Interviewer: A histidine on one helix of the bacterial DNA repair protein RecR sits ringed by antibody loops. That is our site, and our binder is an antibody Fv.

The target sequence is MITNAYPASLQELIRQLAKLPGLGEKSATRIAMHLLRADRDAVERLAASIQELKQRIRTCERCFHFTDQPLCAICADPARQNGALCVVESSADLLALESAGIFRGTYHVLQGTLAPLDGVGPDDLRIKELIERLQREPISEVILATNPTSEGEATAHYLLQAVRHRTLKVSRIAYGIPMGGDLKYTDRVTLERAMEGRRTIQ

The starting design is VH: DVKLQESGGGSVKLGGSLKLSCVVSGFTFSKYFMSWVRQTPEKRLELVAVIMRVLGIEYYPDNVKGRFTISRDNAENTLYLQMSSLKSEDTALYYCARGSPLFFDYDYWGQGTSVTVSS VL: DIQLTQSPASLAVSLGQRATISCRASQSLNEFSFTLLHWYQHKPGQPPKLLIKYASQLVSGVPARFSGSGSGTDFTLNIHPVEEEDTATYYCQHELIQPITFGGGTKLEIK

Co-folded model of the target and the binder:
Amino acid sequence: MITNAYPASLQELIRQLAKLPGLGEKSATRIAMHLLRADRDAVERLAASIQELKQRIRTCERCFHFTDQPLCAICADPARQNGALCVVESSADLLALESAGIFRGTYHVLQGTLAPLDGVGPDDLRIKELIERLQREPISEVILATNPTSEGEATAHYLLQAVRHRTLKVSRIAYGIPMGGDLKYTDRVTLERAMEGRRTIQ
Amino acid sequence: DVKLQESGGGSVKLGGSLKLSCVVSGFTFSKYFMSWVRQTPEKRLELVAVIMRVLGIEYYPDNVKGRFTISRDNAENTLYLQMSSLKSEDTALYYCARGSPLFFDYDYWGQGTSVTVSS
Amino acid sequence: DIQLTQSPASLAVSLGQRATISCRASQSLNEFSFTLLHWYQHKPGQPPKLLIKYASQLVSGVPARFSGSGSGTDFTLNIHPVEEEDTATYYCQHELIQPITFGGGTKLEIK
């Protein structure tokens, strides 16, 4: 709760912090009070890093992942050039897959999903660039890793029609019940896909 | 109001050439997949050609591949079908059809233009 | 190429009764969360009209007496109650892989 007893500069900081996801007015006030008491040099370094983020961030020239270099660390890594390309909607999805540590190839970030009702068509995504990469780079497998939403499934369908040819393996990321999850709390689409993907046990 | 109007049909001899046109209105032409579909004298419907919007990717069934060329002029709102080396089996009523932005659920068709290939 | 086999080739139905038209695909038409099968009505002198998309989704403006069902390889178009204006040829169509193909058609006549 901000009151007129707070100096205007502190009120403004609290208000701006409270706009961030996961922060309410109480949490924003606690952070602001901490910053008020903190070492000036530490506060100045924090402010500078926020500004530098907005000044330096760009998208990778090859895959369109967020980076502060012309190529992201994944595209720049020769060990990643194994012929497998994973197509994702966003950098957040790329980072989730990277945190699992199981994929050894490279990515392509579409920067969204097809959503014609919202005016998002193929020309608004990095689909042209994907097709051009497939012509120029020695890619033998494309993994369609858009999310299992209506838009993500429609995007996968469109990409499949646009990229399929006899020598390119195209696959769709599989879905299942999360480890430790309960069937009764799992959404209908995930349950349907899990049942469709069932395997016979000998 | 969405409208598609085919033209350019007619009679042509075996091995001849013909160019069909389809003028469209009532929608943003550049945002839609477009196809040519024909109805044979036996009343069968057959895909003739598809043009996708990204990179202008075109598809042709084997029986017309190399003989037919689909193209679009987004500035003139016109879809074309250039037909060459025509065969008797190309005799049909040719429709221009609009797919949805992401699928080939053809929700609008023209009235068709007739092509007759004779010996 | 995917073959779509419609049955029967022709059908005569009394006014007010049920017409049932079958379409069988040579392979499953399921892809991701989609069932990629559509139904059209084609009357002489008119262009084809989309009735049903994705096997069962009724197109806006199409009467509720039309319905579609099925998945995988077996699909059905139902018309109930049949009306005079339903005299037409009905086609199924897939878009799973290129080339897109149509069924051979089912001609519906009212007795």
């Amino acid at each position: 709760m901000i009151t007129n007893a707070y100096p205007a500069s502190l009120q403004e900081l609290i208000r701006q912090l409270a706009k961030l996801p996961g922060l309410g007015e109480k949490s924003a006030t606690r952070i602001a009070m901490h910053l008020l008491r903190a070492d000036r040099d530490a506060v100045e370094r924090l402010a500078a890093s926020i500004q530098e983020l907005k000044q330096r961030i760009r998208t990778c020239e090859r895959c369109f992942h967020f980076t502060d270099q012309p190529l992201c660390a994944i595209c720049a890594d020769p060990a990643r050039q194994n012929g497998a390309l994973c197509v994702v909607e966003s950098s957040a999805d790329l980072l989730a897959l990277e945190s699992a540590g199981i994929f050894r190839g490279t990515y392509h970030v579409l920067q969204g999903t097809l959503a014609p009702l919202d005016g998002v068509g193929p020309d608004d995504l990095r689909i042209k660039e994907l097709i051009e990469r497939l012509q120029r780079e020695p890619i033998s497998e494309v993994i369609l890793a858009t999310n299992p939403t209506s838009e993500g499934e429609a995007t996968a369908h469109y990409l499949l029609q646009a990229v399929r040819h006899r020598t390119l393996k195209v696959s769709r990321i599989a879905y299942g019940i999360p480890m430790g999850g309960d069937l009764k709390y799992t959404d209908r689409v995930t349950l349907e896909r899990a049942m469709e993907g069932r395997r016979t046990i000998q | 109001d969405v409208k598609l109007q085919e033209s350019g049909g007619g009679s042509v001899k075996l091995g001849g050439s013909l160019k069909l046109s389809c003028v469209v209105s009532g929608f943003t032409f550049s945002k839609y997949f477009m196809s040519w579909v024909r109805q044979t004298p036996e009343k069968r419907l057959e895909l003739v050609a598809v043009i996708m919007r990204v990179l202008g990717i075109e598809y042709y069934p084997d029986n017309v591949k190399g003989r037919f060329t689909i193209s679009r002029d987004n500035a003139e709102n016109t879809l074309y079908l250039q037909m060459s080396s025509l065969k008797s089996e190309d005799t049909a009523l040719y429709y221009c059809a609009r797919g949805s932005p992401l699928f080939f659920d053809y929700d609008y068709w023209g009235q068709g233009t007739s092509v007759t290939v004779s010996s | 190429d995917i073959q779509l086999t419609q049955s029967p080739a022709s059908l005569a139905v009394s006014l007010g009764q049920r017409a049932t038209i079958s379409c069988r695909a040579s392979q499953s038409l399921n892809e991701f969360s989609f069932t990629l099968l559509h139904w059209y009505q084609h009357k002489p002198g008119q262009p084809p009209k989309l009735l049903i998309k994705y096997a069962s989704q009724l197109v806006s403006g199409v009467p509720a007496r039309f319905s579609g069902s099925g998945s995988g390889t077996d699909f059905t178009l139902n018309i109930h109650p049949v009306e005079e204006e339903d005299t037409a040829t009905y086609y199924c169509q897939h878009e799973l892989i290129q080339p897109i193909t149509f069924g051979g058609g089912t001609k519906l006549e009212i007795k």

How should I read the trials?

Designer: Every structure and binding effect here is computed, and none is measured. Each trial compares an edit with the parent, the best design so far. Numbering is sequential along each chain, and residues without a heavy-chain or light-chain label belong to the target.

Interviewer: Heavy-chain F33 in CDR-H1 rests against target Y158. Does F33N weaken or strengthen the association?

Designer: It strengthens it in the prediction, and becomes the parent. The asparagine has no steady target contact, but heavy-chain D62 gains a salt bridge with R166, while light-chain E31 leaves H157 and L160. Removing the ring may let the loops settle differently.

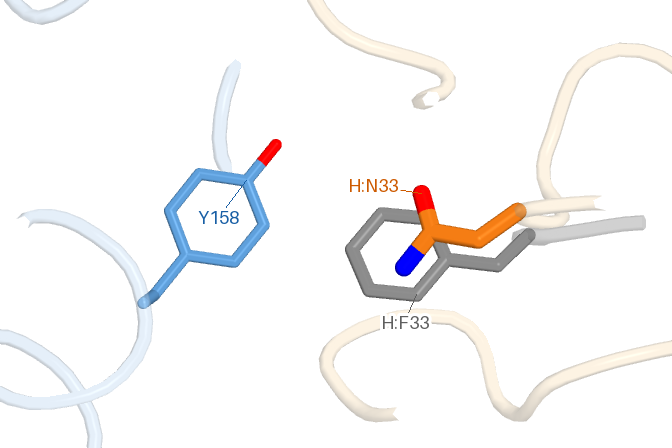
Heavy-chain F33N beside Y158, with the old side chain gray, the new one orange and target residues blue. In every panel, a dashed line is a polar contact in that particular model; a bond that most other predictions lack is treated as absent in the text.

Interviewer: Light-chain L96 in CDR-L3 hydrogen-bonds to Q161 through its backbone. What would you expect L96Y to do to binding?

Designer: Probably weaken it greatly. No reliable pose emerges, so I can only guess that the ring fits this loop poorly. The parent stays.

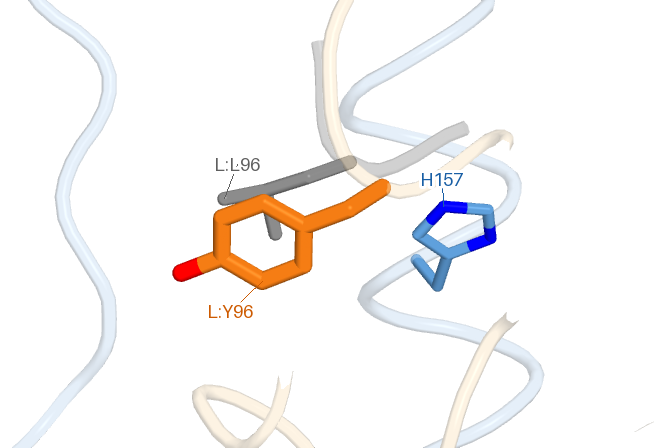
Light-chain L96Y near target H157.

Interviewer: Any binding penalty from light-chain L96Q, at that same backbone contact?

Designer: Yes, a predicted penalty, again without a trustworthy pose. Both replacements keep the backbone atoms, so leucine's side chain may help position them. Leucine stays.

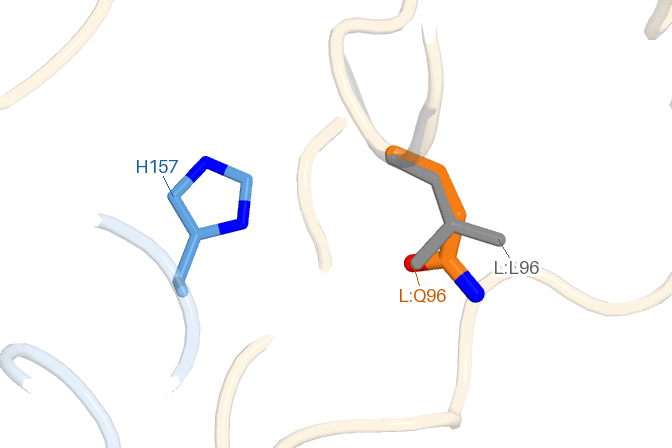
Light-chain L96Q near target H157.

Interviewer: Heavy-chain I57 in CDR-H2 lies against I131 and A162. If we swap in I57Y, does the binder hold on any differently?

Designer: Yes, it is predicted to lose a lot of its hold, so we keep isoleucine. The placement is too uncertain to read contacts from, but this hydrophobic patch may lack room for tyrosine.

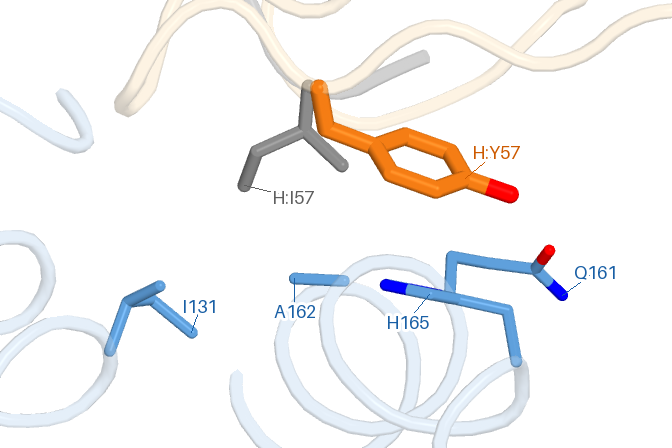
Heavy-chain I57Y with target I131, Q161, A162 and H165.

Interviewer: Heavy-chain V54 touches Y158. Would the V54G variant lose grip?

Designer: No, its modelled grip tightens, and it becomes the parent. Glycine only grazes P122 and D123. Heavy-chain R53 loses its salt bridge with D123 but gains a backbone hydrogen bond to Y158, and heavy-chain L55 moves from I131 to I127. Shedding the branched valine plausibly frees the loop to reseat.

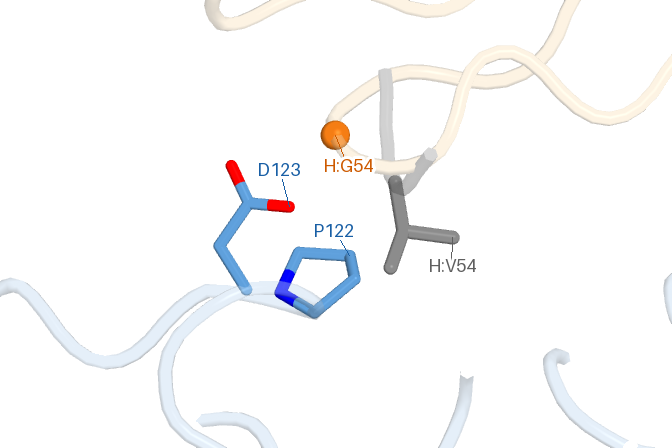
Heavy-chain V54G near target P122 and D123, with the old binder laid onto the new pose.

Interviewer: Heavy-chain F103 in CDR-H3 covers A154 and H157. Before I order F103L, does it hurt binding?

Designer: Yes, predicted binding suffers. Leucine reaches only H157, and light-chain E95 loses a hydrogen bond to that histidine. The broad ring seems better suited to spanning this helix face, so it stays.

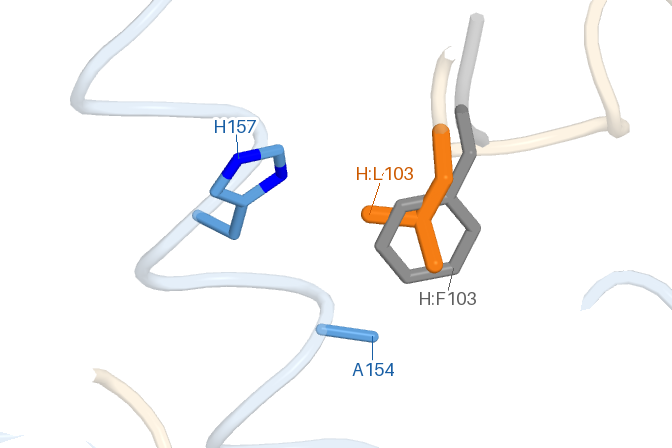
Heavy-chain F103L against target A154 and H157.

Interviewer: Heavy-chain G54 just brushes P122 and D123. Does G54D weaken or strengthen the association?

Designer: Neither, by the prediction, so glycine remains. Aspartate nestles against both residues but brings its negative charge close to D123. Added contact and repulsion may cancel; having a side chain here is apparently tolerable.

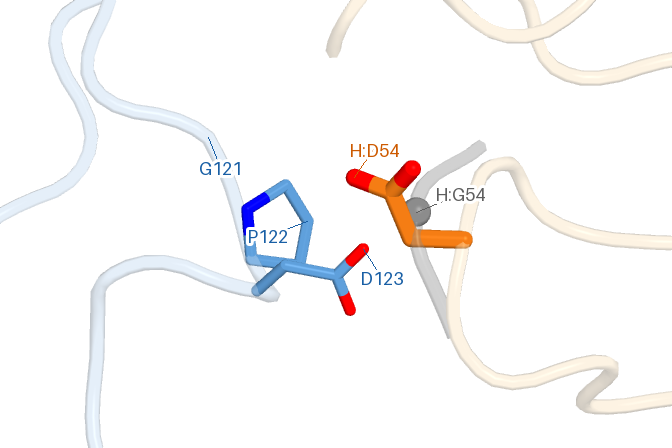
Heavy-chain G54D beside target G121, P122 and D123.

Interviewer: Light-chain F32 in CDR-L1 lies across A156, H157 and L160. What would you expect from F32P?

Designer: Probably weaker binding. Proline meets E153 and R193 instead, light-chain S33 loses its hydrogen bonds to E153, and light-chain L96 loses its bond to Q161. Proline likely both uncovers the patch and reshapes the loop. We keep phenylalanine.

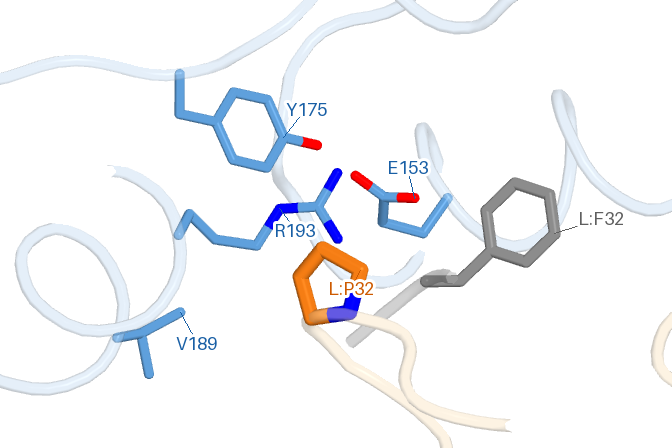
Light-chain F32P near target E153 and R193, with the old binder laid onto the new pose.

Interviewer: Light-chain S33 hydrogen-bonds to E153 through both backbone and side chain. Any penalty from S33I?

Designer: Yes, the prediction shows a penalty. Isoleucine keeps the backbone bond and touches S150 and E153, but has no hydroxyl to offer the carboxylate. Nonpolar contact seems a poor substitute beside that charge, so serine stays.

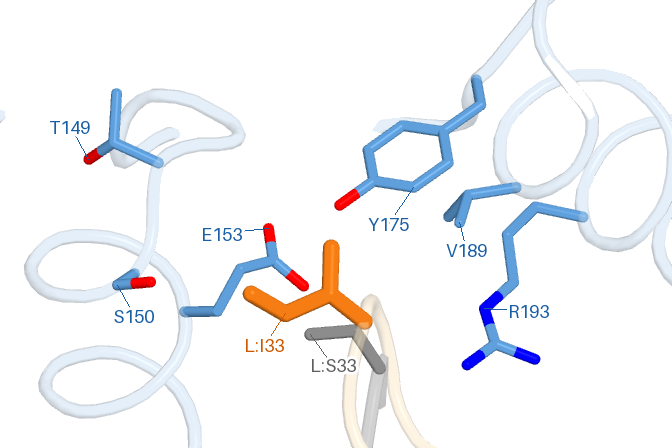
Light-chain S33I near target S150, E153 and R193.

Interviewer: Heavy-chain R53 leans on P122, and its backbone bonds to Y158. With R53N, does the binder hold on differently?

Designer: Yes, it is predicted to hold on better, and this is the new parent. Asparagine keeps both contacts and adds a side-chain hydrogen bond to Y158, while heavy-chain F104 comes against Q161. With its salt bridge already gone, the long arginine may have had little to contribute.

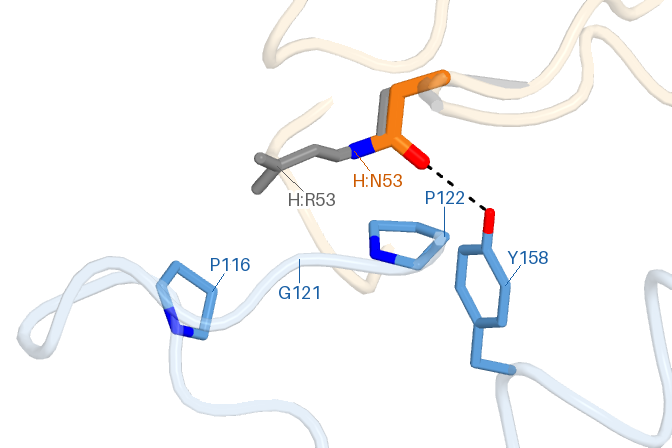
Heavy-chain R53N with target P116, P122 and Y158.

Interviewer: Heavy-chain P101 sits against target P116. Would P101E loosen the grip?

Designer: No, the computed grip is about the same, and proline stays. Glutamate also lies against P116, so this contact does not seem to require a proline ring.

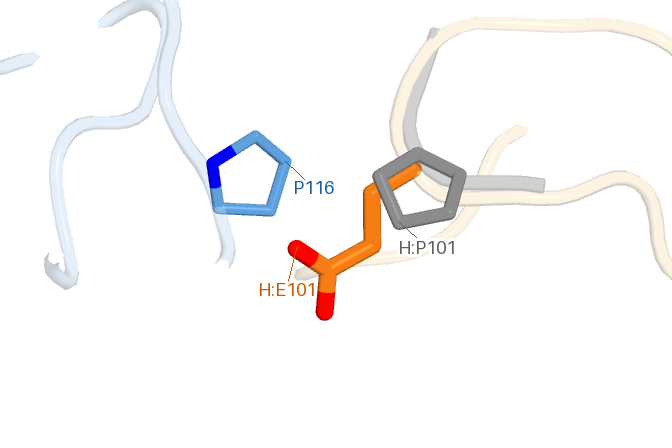
Heavy-chain P101E beside target P116.

Interviewer: Heavy-chain N53 touches P122 and bonds to Y158 through backbone and side chain. Before I order N53E, does it hurt?

Designer: No, it is essentially neutral in the prediction, and we keep asparagine. Glutamate retains the P122 contact and backbone bond but drops the side-chain bond. That suggests the earlier gain owes more to removing arginine than to adding that bond.

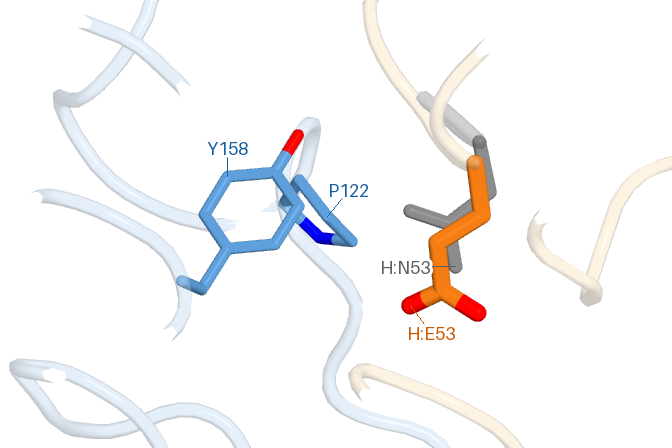
Heavy-chain N53E with target P122 and Y158.

Interviewer: Back to heavy-chain P101, against P116. Does P101I weaken or strengthen the association?

Designer: It weakens it sharply in the model, so the parent stands. Isoleucine still touches P116, though heavy-chain F104 leaves Q161 and heavy-chain I57 leaves I131. The contacts hardly explain so large a drop. Since glutamate is tolerated, branching next to the backbone may be the trouble.

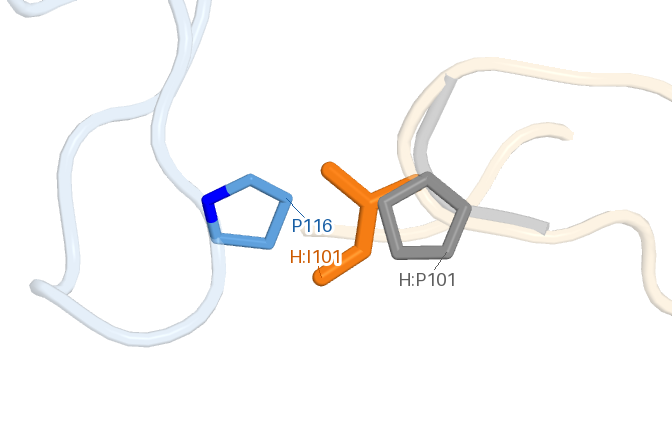
Heavy-chain P101I beside target P116.

Interviewer: Heavy-chain F104 rests on Q161. What would you expect F104W to do?

Designer: Probably weaken binding, so phenylalanine stays. Tryptophan still meets Q161, while contacts elsewhere shuffle, with heavy-chain L55 replacing heavy-chain I57 on I131. The larger ring may nudge the loops without gaining a partner of its own.

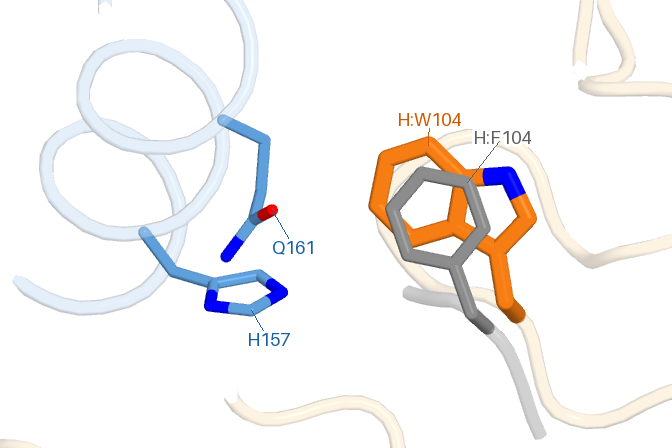
Heavy-chain F104W near target H157 and Q161.

Interviewer: Heavy-chain N33 only skims Y158. Any penalty from N33L?

Designer: Yes, a predicted penalty, and asparagine remains. Leucine skims Y158 too, so direct contact doesn't explain it. With phenylalanine also trailing asparagine, this position may prefer something small and polar.

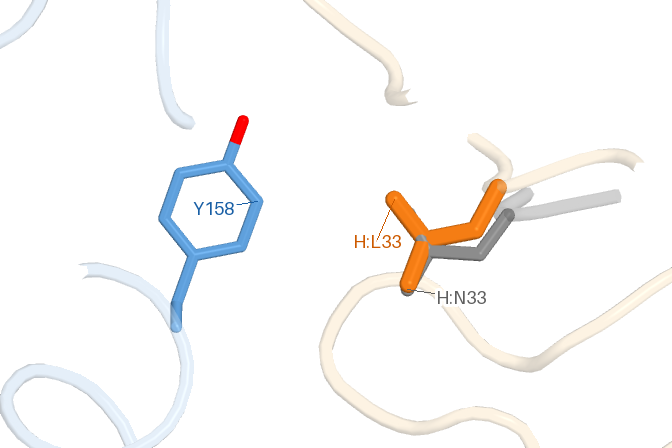
Heavy-chain N33L near target Y158.

Interviewer: Light-chain Q98 in CDR-L3 hydrogen-bonds to Q161. If we swap in Q98R, does the hold change?

Designer: Yes, it is predicted to slip, so glutamine stays. Arginine bonds to the backbone of Q161 instead, and heavy-chain N53 loses its side-chain bond to Y158. The longer residue may be a poorer match for Q161.

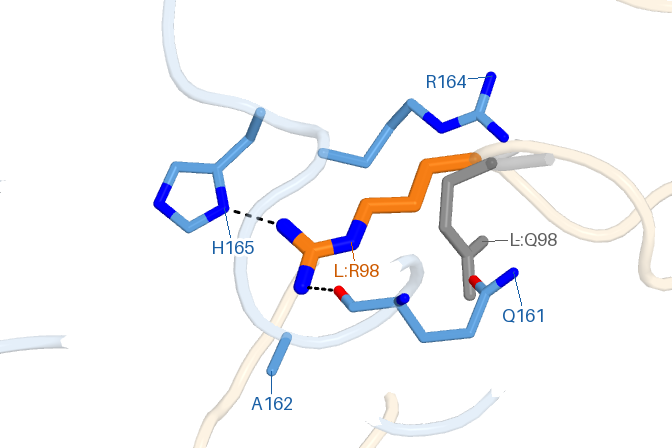
Light-chain Q98R with target Q161, A162, R164 and H165.

Interviewer: At that same hydrogen bond to Q161, would light-chain Q98D lose grip?

Designer: Yes, its modelled grip loosens, and we keep the parent. Aspartate just grazes R164, with no salt bridge, and light-chain L96 also loses its backbone bond to Q161. As both charges fare worse, glutamine's reach and neutral amide probably suit this spot.

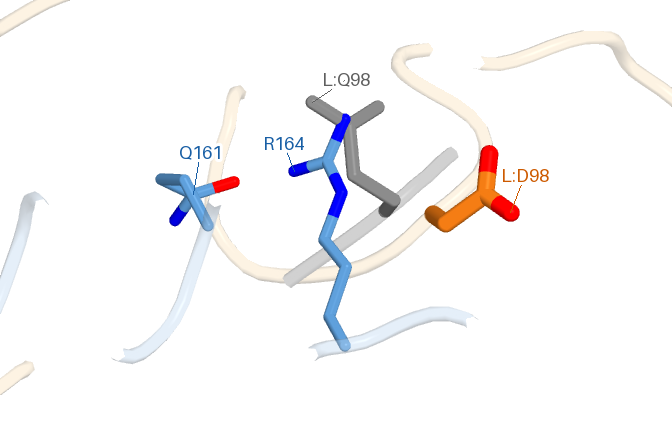
Light-chain Q98D near target Q161 and R164.

Interviewer: Which design comes out best overall?

Designer: The one carrying heavy-chain F33N, R53N and V54G. It is predicted to bind far better than the start, though its modelled interface is only moderately certain.

Its sequence is VH: DVKLQESGGGSVKLGGSLKLSCVVSGFTFSKYNMSWVRQTPEKRLELVAVIMNGLGIEYYPDNVKGRFTISRDNAENTLYLQMSSLKSEDTALYYCARGSPLFFDYDYWGQGTSVTVSS VL: DIQLTQSPASLAVSLGQRATISCRASQSLNEFSFTLLHWYQHKPGQPPKLLIKYASQLVSGVPARFSGSGSGTDFTLNIHPVEEEDTATYYCQHELIQPITFGGGTKLEIK

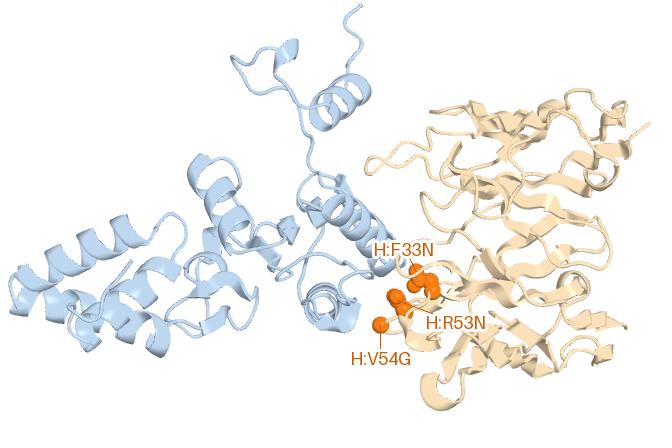
The final complex, with the target pale blue, the binder pale orange and the side chains that differ from the start as orange spheres.

Interviewer: So what does this target want from a binder?

Designer: The predictions favor phenylalanines along the helix bearing H157: light-chain F32 over A156, H157 and L160, heavy-chain F103 over A154 and H157, and heavy-chain F104 against Q161. Polar partners complete that face, with the hydroxyl of light-chain S33 at E153 and the amide of light-chain Q98 at Q161. They also favor keeping light-chain L96, whose backbone meets Q161, and the aliphatic heavy-chain I57 against I131 and A162.

Around P122 and Y158, they favor room for the backbone to approach: asparagine at heavy-chain 33, asparagine or glutamate at heavy-chain 53, and glycine or aspartate at heavy-chain 54. Against P116, proline or glutamate serves at heavy-chain 101.

They argue against large hydrophobic residues at heavy-chain 33, a bigger ring at heavy-chain 104, proline at light-chain 32 and either charge at light-chain 98. Most strongly, they disfavor tyrosine at light-chain 96 or heavy-chain 57, and isoleucine at heavy-chain 101.